The target is PTS sugar transporter subunit IIA, from Gammaproteobacteria.

Target sequence: MLNDWLNADHIQLCDQVTDWQEAVTLSAQPLLQRGVITADYLTAIFQQHQALGPYYVLAPGIAMPHARPEEGAKALGLSLLKINQGVHFQSEDNDPVFVVVMLSAPDSSSHIDMISQLACSAAGDFA

Starting nanobody, numbered sequentially along the chain: EVQLVESGGGLVQAGGSLRLSCVASGIDVSRRSLAWYRQPPGNERDWVATIIRTRTFYADSVKGRFTVSRDNAKNTLYLQMNSLEPEDTATYYCWDTRAMIWGQGTLVTVSS

The two are predicted to dock like this:
């Protein structure tokens, strides 16, 4: 399932980024280029982070930026950005972040399914 | 206070070229992730191009025709638009990702 949503063209490596905004913007680029997300999707993530804090930093070192499907998710997709030096996302418990996985699901059931499978994959990785 | 001021829009024939400018104040464009967006009449705002440090990204519809760049001495972001088509008609905005602000926009009209 996860492999079906993520391919080599959506994986990026870098040594450093300036801030969390640059990390999210960079992770969005493969999805923007392929029409998986719209410009509004990216701005919705920034607006919600500014209003709510880093709601999508759910585990040490990992950020999973996402917005609601109606805010600009056009298709199922993932991108992965690895940041060797890490970057702070203003998370008290989970900073610095080294891996950013941007999520796109075009409807609420696909959205829930994708988050569930990512959570299951993360739990399996600790086995 | 951050301000972004777009200019360089106008009327141009299909196949022509324009260069848009976005002069920034209150930020240092060399340190920002900046983007160009456009809004065709009666349509949603579309992403056009992003510049992050030295990397550039383009929508498939403009690849090979548009080039984003910056002049750090003038604190200015540019969009060079070549081989313009009527479908490129839109109000063009620059966007500073960190401040989440838009410029006022500059209208580009491409006639056939």
């Amino acid at each position: 399932m996860l492999n079906d949503w993520l391919n080599a063209d959506h994986i990026q490596l870098c040594d450093q980024v300036t801030d969390w905004q640059e990390a999210v913007t960079l992770s969005a680029q493969p999805l923007l280029q392929r029409g998986v997300i719209t410009a509004d999707y990216l701005t919705a993530i920034f607006q919600q982070h500014q209003a709510l804090g880093p709601y999508y930093v759910l585990a040490p070192g990992i950020a999973m930026p996402h917005a609601r499907p109606e805010e600009g998710a056009k298709a199922l997709g993932l991108s992965l950005l690895k940041i060797n030096q890490g970057v702070h996302f203003q998370s008290e418990d989970n900073d610095p972040v080294f891996v950013v996985v941007m999520l796109s699901a075009p409807d609420s059931s696909s959205h829930i399914d994708m988050i569930s499978q990512l959570a299951c994959s993360a739990a399996g990785d600790f086995a | 206070e951050v301000q972004l001021v777009e200019s360089g829009g106008g009327l141009v024939q299909a196949g022509g070229s324009l260069r848009l400018s976005c002069v920034a104040s209150g930020i240092d464009v060399s340190r920002r992730s900046l983007a160009w967006y456009r809004q065709p009449p009666g349509n949603e705002r579309d992403w056009v191009a992003t510049i992050i440090r030295t990397r550039t990204f383009y929508a498939d519809s403009v690849k090979g025709r548009f080039t984003v760049s910056r002049d750090n001495a003038k604190n200015t972001l540019y969009l060079q638009m070549n081989s313009l088509e009527p479908e490129d008609t839109a109000t063009y905005y620059c966007w500073d990702t960190r401040a989440m602000i838009w410029g006022q926009g500059t209208l580009v009209t491409v006639s056939s």

All structures and outcomes here are computed predictions, with nothing measured at the bench.

## Variant 1: positions 55 and 100

R55V+M100N is predicted to destabilize the complex greatly compared with the starting nanobody, our first reference. There, Arg55 in CDR2 hydrogen-bonds to target Gln12, and Met100 in CDR3 lies against target Phe46, Gln47 and Gln50. Valine cannot make that bond, and asparagine is shorter and more polar than methionine, so either swap could be responsible.

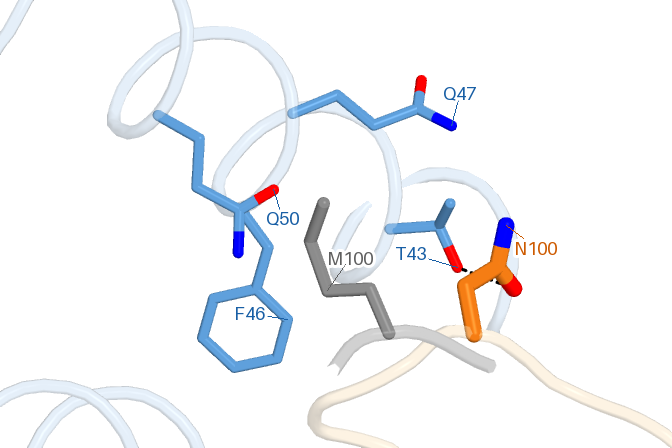
M100N beside target Phe46, Gln47 and Gln50, with the old side chain gray, the new one orange and target residues blue. Here and below, any dashes link polar atoms that lie close in one sampled model; the text counts only contacts that most of the models share.

## Variant 2: positions 57 and 98

F57M+R98K is predicted to diminish binding. Binder Phe57 rests on target Leu26 and Gln29, while binder Arg98 forms a salt bridge with target Asp19. The swaps preserve hydrophobicity and charge, suggesting that shape matters, but the variant has no reliable pose to inspect.

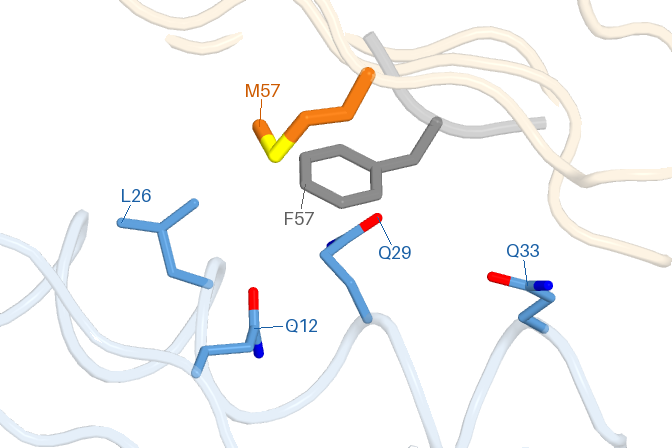
F57M near target Leu26 and Gln29.

## Variant 3: positions 57 and 100

With F57L+M100L, predicted binding falls sharply. Branched leucine may fit poorly where the ring meets target Leu26, or where flexible methionine meets target Phe46. The modelled placement is too uncertain to say which.

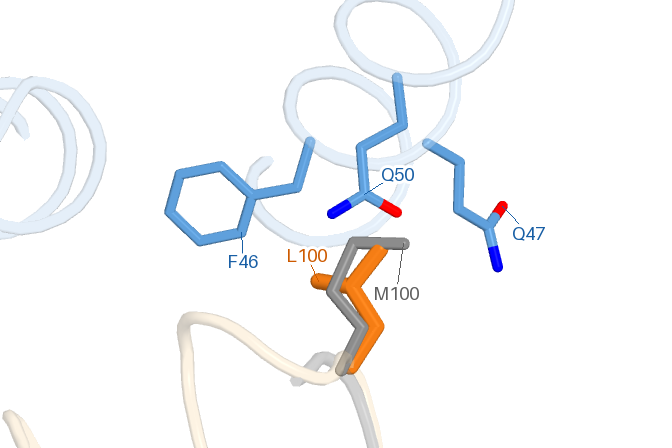
M100L beside target Phe46, Gln47 and Gln50.

## Variant 4: positions 53 and 57

R53T+F57G is predicted to destabilize the complex. In the reference, binder Arg53 makes a salt bridge to target Glu22 and a hydrogen bond to target Thr18. Threonine lacks that charge and reach, and glycine removes the ring at 57, so both may contribute.

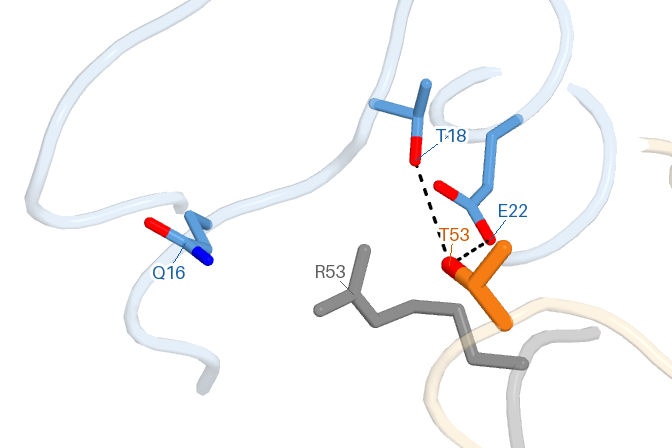
R53T near target Gln16, Thr18 and Glu22.

## Variant 5: glutamines at 57 and 100

A large loss of binding is predicted for F57Q+M100Q. Polar amides replace the hydrophobic side chains that cover target Leu26 and Phe46. With no trustworthy pose, their separate effects are unclear.

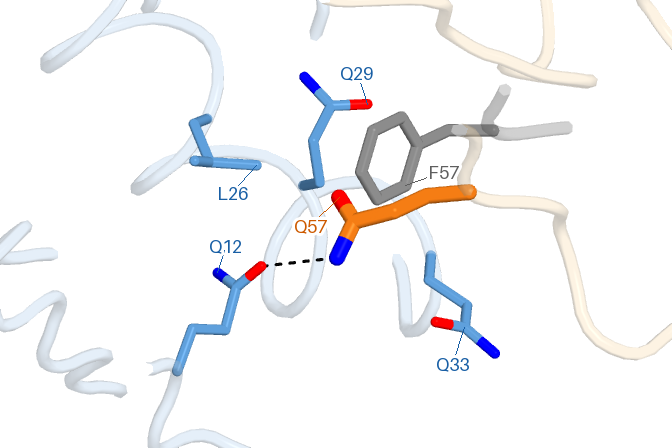
F57Q near target Leu26 and Gln29.

## Variant 6: positions 52 and 58

I52L+Y58L is predicted to diminish binding. Binder Ile52 sits on the target helix at Glu22, Thr25 and Leu26, whereas binder Tyr58 only grazes target Gln33. Moving the branch point at 52 may spoil that fit, though the tyrosine could also support the nanobody's own fold.

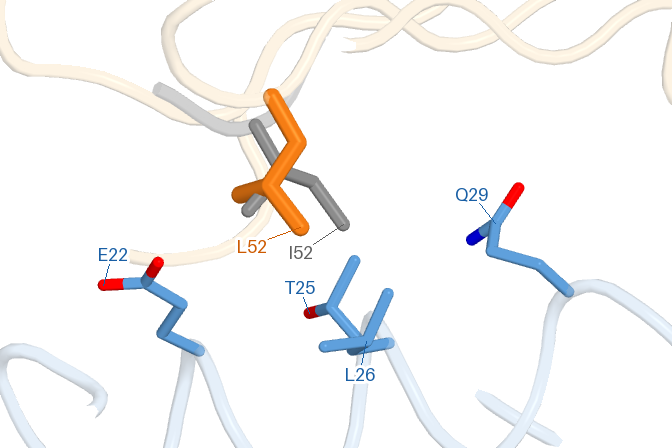
I52L against target Glu22, Thr25 and Leu26.

## Variant 7: position 97

T97M leaves predicted binding essentially unchanged. Binder Thr97 touches target Phe46, and the longer methionine reaches target Thr25 and Leu42 instead. This looks like an even trade, and the starting nanobody remains the reference.

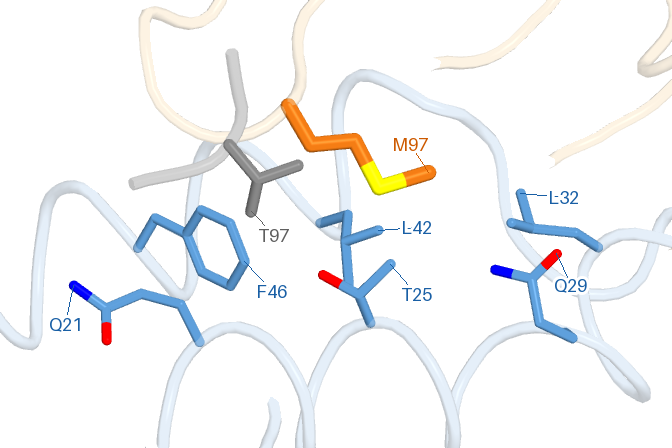
T97M among target Thr25, Leu42 and Phe46.

## Variant 8: positions 50 and 98

T50Y+R98L is predicted to destabilize the complex severely. Tyrosine may be too bulky where binder Thr50 meets target Gln29, and leucine offers target Asp19 no polar partner in place of arginine.

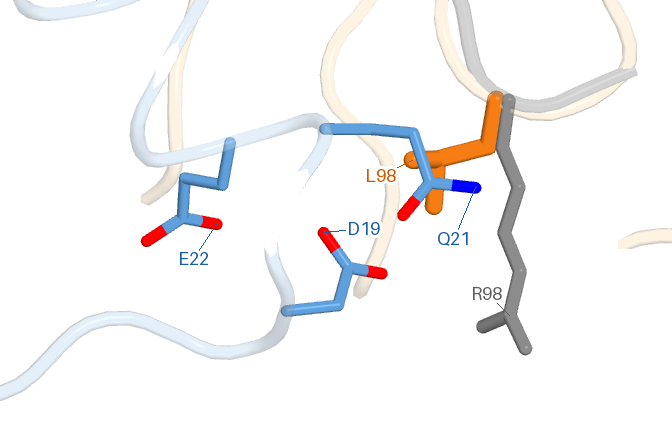
R98L laid onto the reference pose, near target Asp19, Gln21 and Glu22.

## Variant 9: positions 98 and 100

R98H+M100Q is predicted to boost binding, and becomes the reference. Binder His98 replaces the salt bridge to target Asp19 with a hydrogen bond and also leans on target Gln21. Binder Gln100 gives up methionine's contacts with target Gln47 and Gln50, but stays on Phe46 and hydrogen-bonds to the backbone of Thr43.

Both new side chains combine packing with a directed polar contact, which may explain the gain. M100Q also appears in the much poorer variant 5, so the accompanying swap evidently matters.

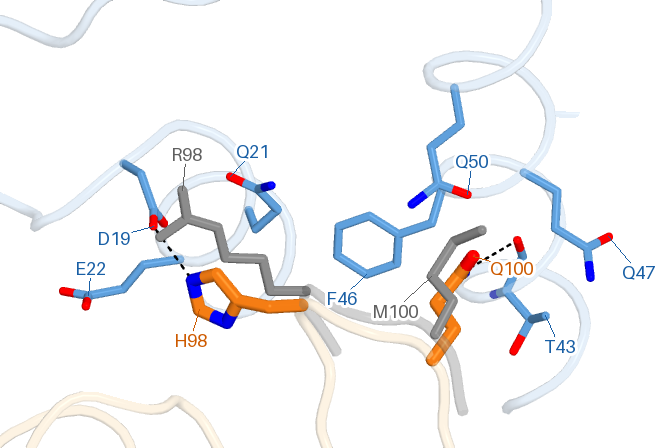
R98H+M100Q with target Asp19, Gln21, Thr43 and Phe46.

## Variant 10: positions 57 and 97

F57S+T97M is predicted to stabilize the complex, and both swaps carry forward. Binder Ser57 no longer holds target Leu26 or Gln29, and Met97 meets target Thr25 rather than Phe46. Elsewhere in the binder, His98 gains contact with target Glu22 and Gln100 gains a hydrogen bond to target Thr43, while Trp47 leaves target Leu32 and Ile52 leaves target Glu22 and Thr25.

The nanobody seems to resettle in favor of CDR3. T97M alone is neutral in the starting design, so the gain may come from Ser57 or from the new combination.

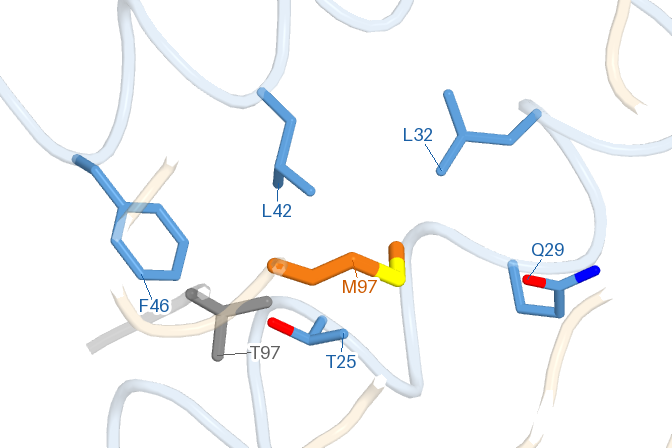
T97M among target Thr25, Gln29 and Phe46.

## Variant 11: isoleucine at 33

S33I is predicted to diminish binding steeply. Binder Ser33, in CDR1, sits against target Thr25. Isoleucine branches right beside the backbone and has no polar group, which may suit this spot poorly.

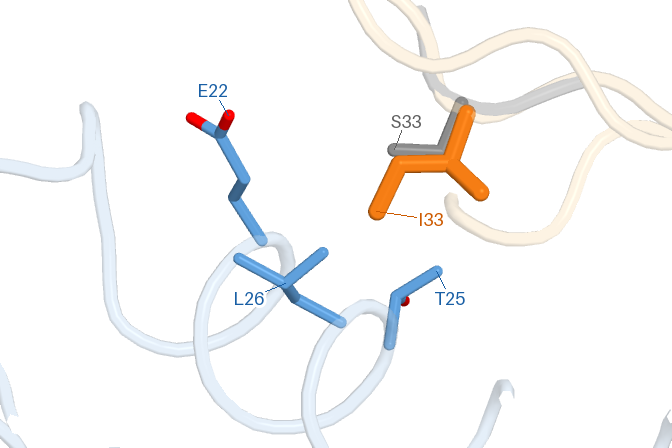
S33I laid onto the reference pose, near target Glu22, Thr25 and Leu26.

## Variant 12: lysine at 33

For S33K, the prediction is a strongly destabilized complex. Target Glu22 lies nearby, yet lysine yields no dependable pose. Holding a charge close against target Thr25, where serine fits, may cost more than a salt bridge could repay.

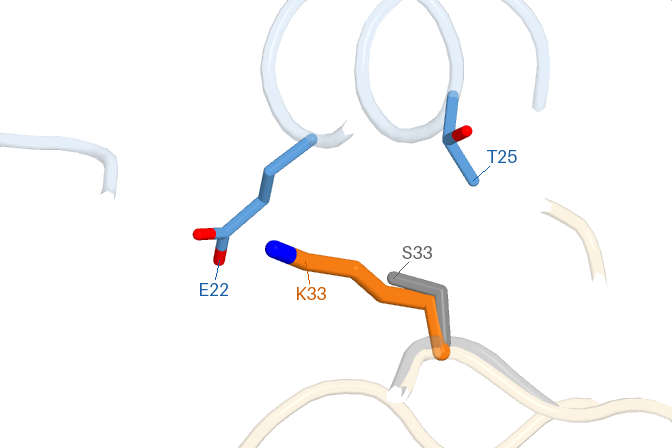
S33K laid onto the reference pose, near target Glu22 and Thr25.

## Variant 13: positions 55 and 95

R55K+W95F greatly diminishes predicted binding. Binder Arg55 hydrogen-bonds to target Gln12, and binder Trp95 covers target Ala39 and Leu42. Although both swaps look conservative, lysine may miss the bond, and the smaller ring may leave that hydrophobic patch underfilled.

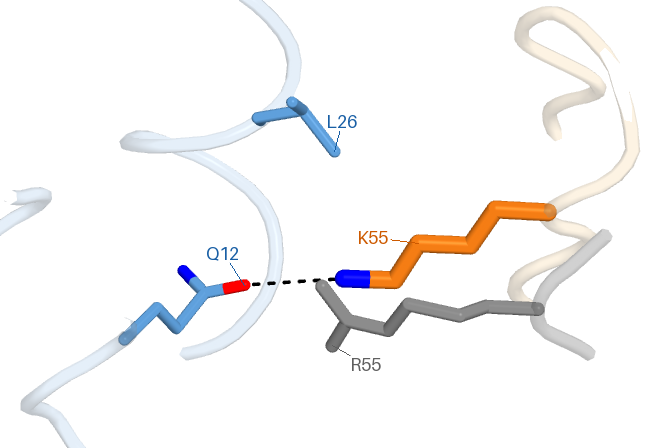
R55K near target Gln12 and Leu26.

## Variant 14: positions 50 and 53

T50K+R53K is predicted to destabilize the complex badly. Binder Thr50 now hydrogen-bonds to target Gln29, while binder Arg53 links target Glu22 and the backbone of Gln16. Lysine may be too long at 50, and at 53 it keeps the charge but lacks the broad guanidinium group that can serve both partners.

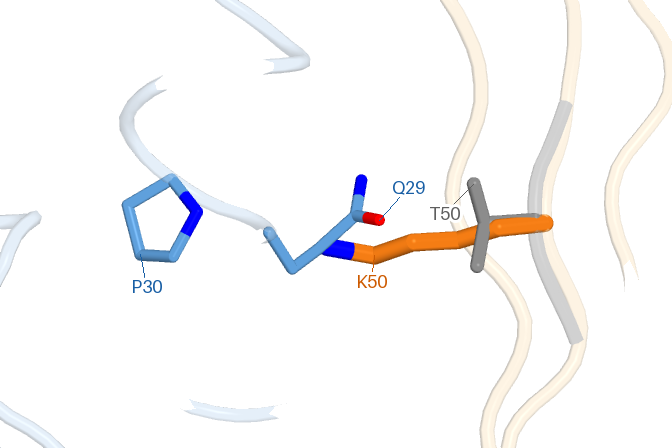
T50K laid onto the reference pose, near target Gln29 and Pro30.

## Variant 15: glutamine at 33

S33Q is predicted to boost binding and joins the reference. Binder Gln33 keeps serine's contact with target Thr25 and extends to Leu26, although binder Arg55 loses its bond to target Gln12. Size alone therefore cannot explain the isoleucine and lysine results. The position seems to prefer a neutral, polar side chain that is slim near the backbone.

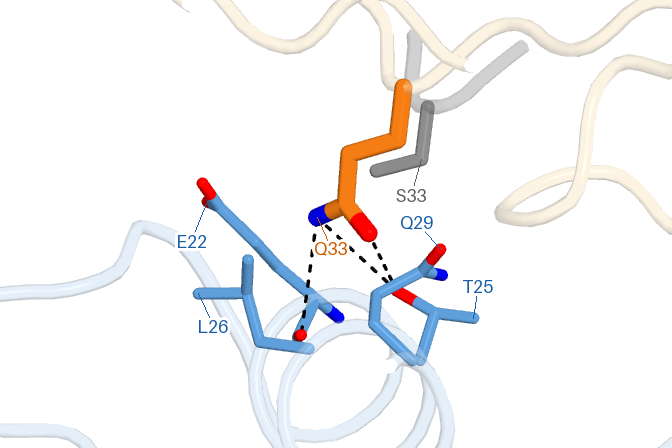
S33Q against target Glu22, Thr25 and Leu26.

## Variant 16: positions 52 and 97

Predicted binding drops heavily with I52Y+M97L. Binder Tyr52 keeps isoleucine's contact with target Leu26 and adds a hydrogen bond to Glu22, while binder Leu97 stays on target Thr25. Both positions lose their packing against target Gln29, which gains a hydrogen bond from binder Gln33. The new bonds apparently do not compensate for the altered fit along the helix.

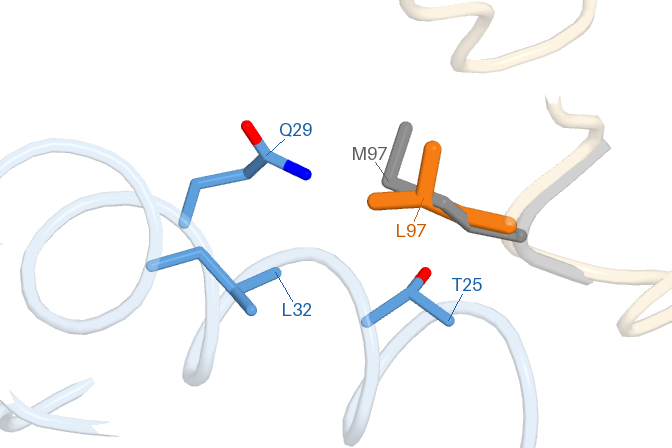
M97L near target Thr25, Gln29 and Leu32.

## Variant 17: positions 52 and 98

I52V+H98Y is predicted to destabilize the complex greatly. Valine shortens the side chain resting on target Leu26 and Gln29. Tyrosine may overfill the space where binder His98 nestles among target Asp19, Gln21 and Glu22, though no reliable pose confirms either idea.

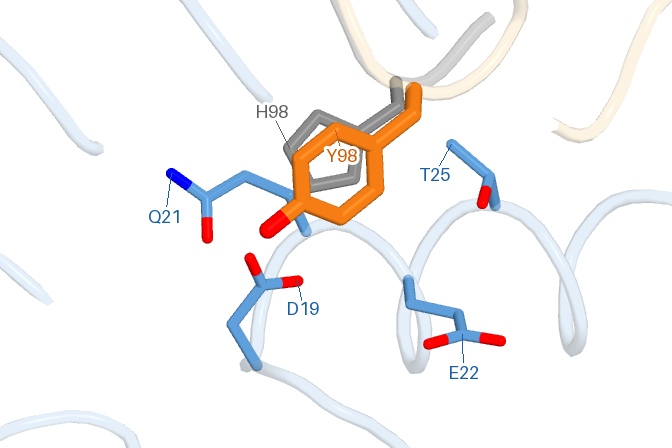
H98Y laid onto the reference pose, near target Asp19, Gln21 and Glu22.

## Variant 18: positions 56 and 99

T56L+A99G is predicted to stabilize the complex, and both swaps are kept. Neither position touches the target consistently before or after, and binder Gln33 loses contact with target Leu26, so the contacts do not explain the gain. An indirect effect on loop shape is possible.

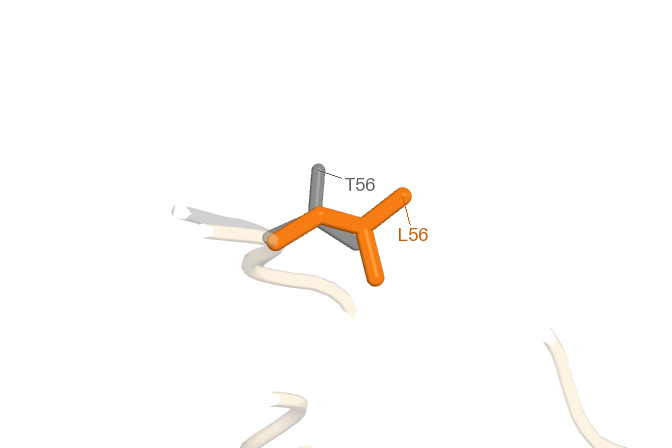
T56L, with no target residue close enough to draw.

## The resulting design

Variant 18 is the best overall and is predicted to bind far better than the start. It carries S33Q+T56L+F57S+T97M+R98H+A99G+M100Q.

Final sequence: EVQLVESGGGLVQAGGSLRLSCVASGIDVSRRQLAWYRQPPGNERDWVATIIRTRLSYADSVKGRFTVSRDNAKNTLYLQMNSLEPEDTATYYCWDMHGQIWGQGTLVTVSS

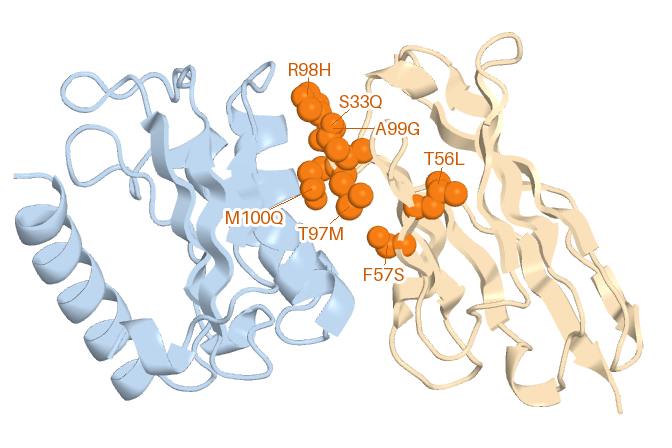
The final complex, with the target pale blue, the binder pale orange and side chains that differ from the start as orange spheres.

## What this target wants

The predictions favor a close fit along the target helix bearing Glu22, Thr25, Leu26 and Gln29. The binder supplies this with a neutral amide at 33, isoleucine at 52 and flexible methionine at 97. The target's acidic Asp19 and Glu22 take a compact hydrogen-bonding histidine at binder position 98 and an arginine at 53.

On the target's other helical patch, binder Gln100 provides a hydrogen bond to Thr43 and packing against Phe46. The binder's aromatic Tyr37, Trp95 and Trp102 gather around target Ala39, with Trp95 also reaching target Leu42. Framework Glu44 adds a salt bridge to target Lys74, and binder position 57 can do without its ring in this setting.

The clearest things to avoid are isoleucine and lysine at binder position 33. The predictions also disfavor large residues at 50, leucine or tyrosine at 98, and the replacements tried for Ile52, Arg53, Arg55 and Trp95, although that evidence comes only from paired swaps.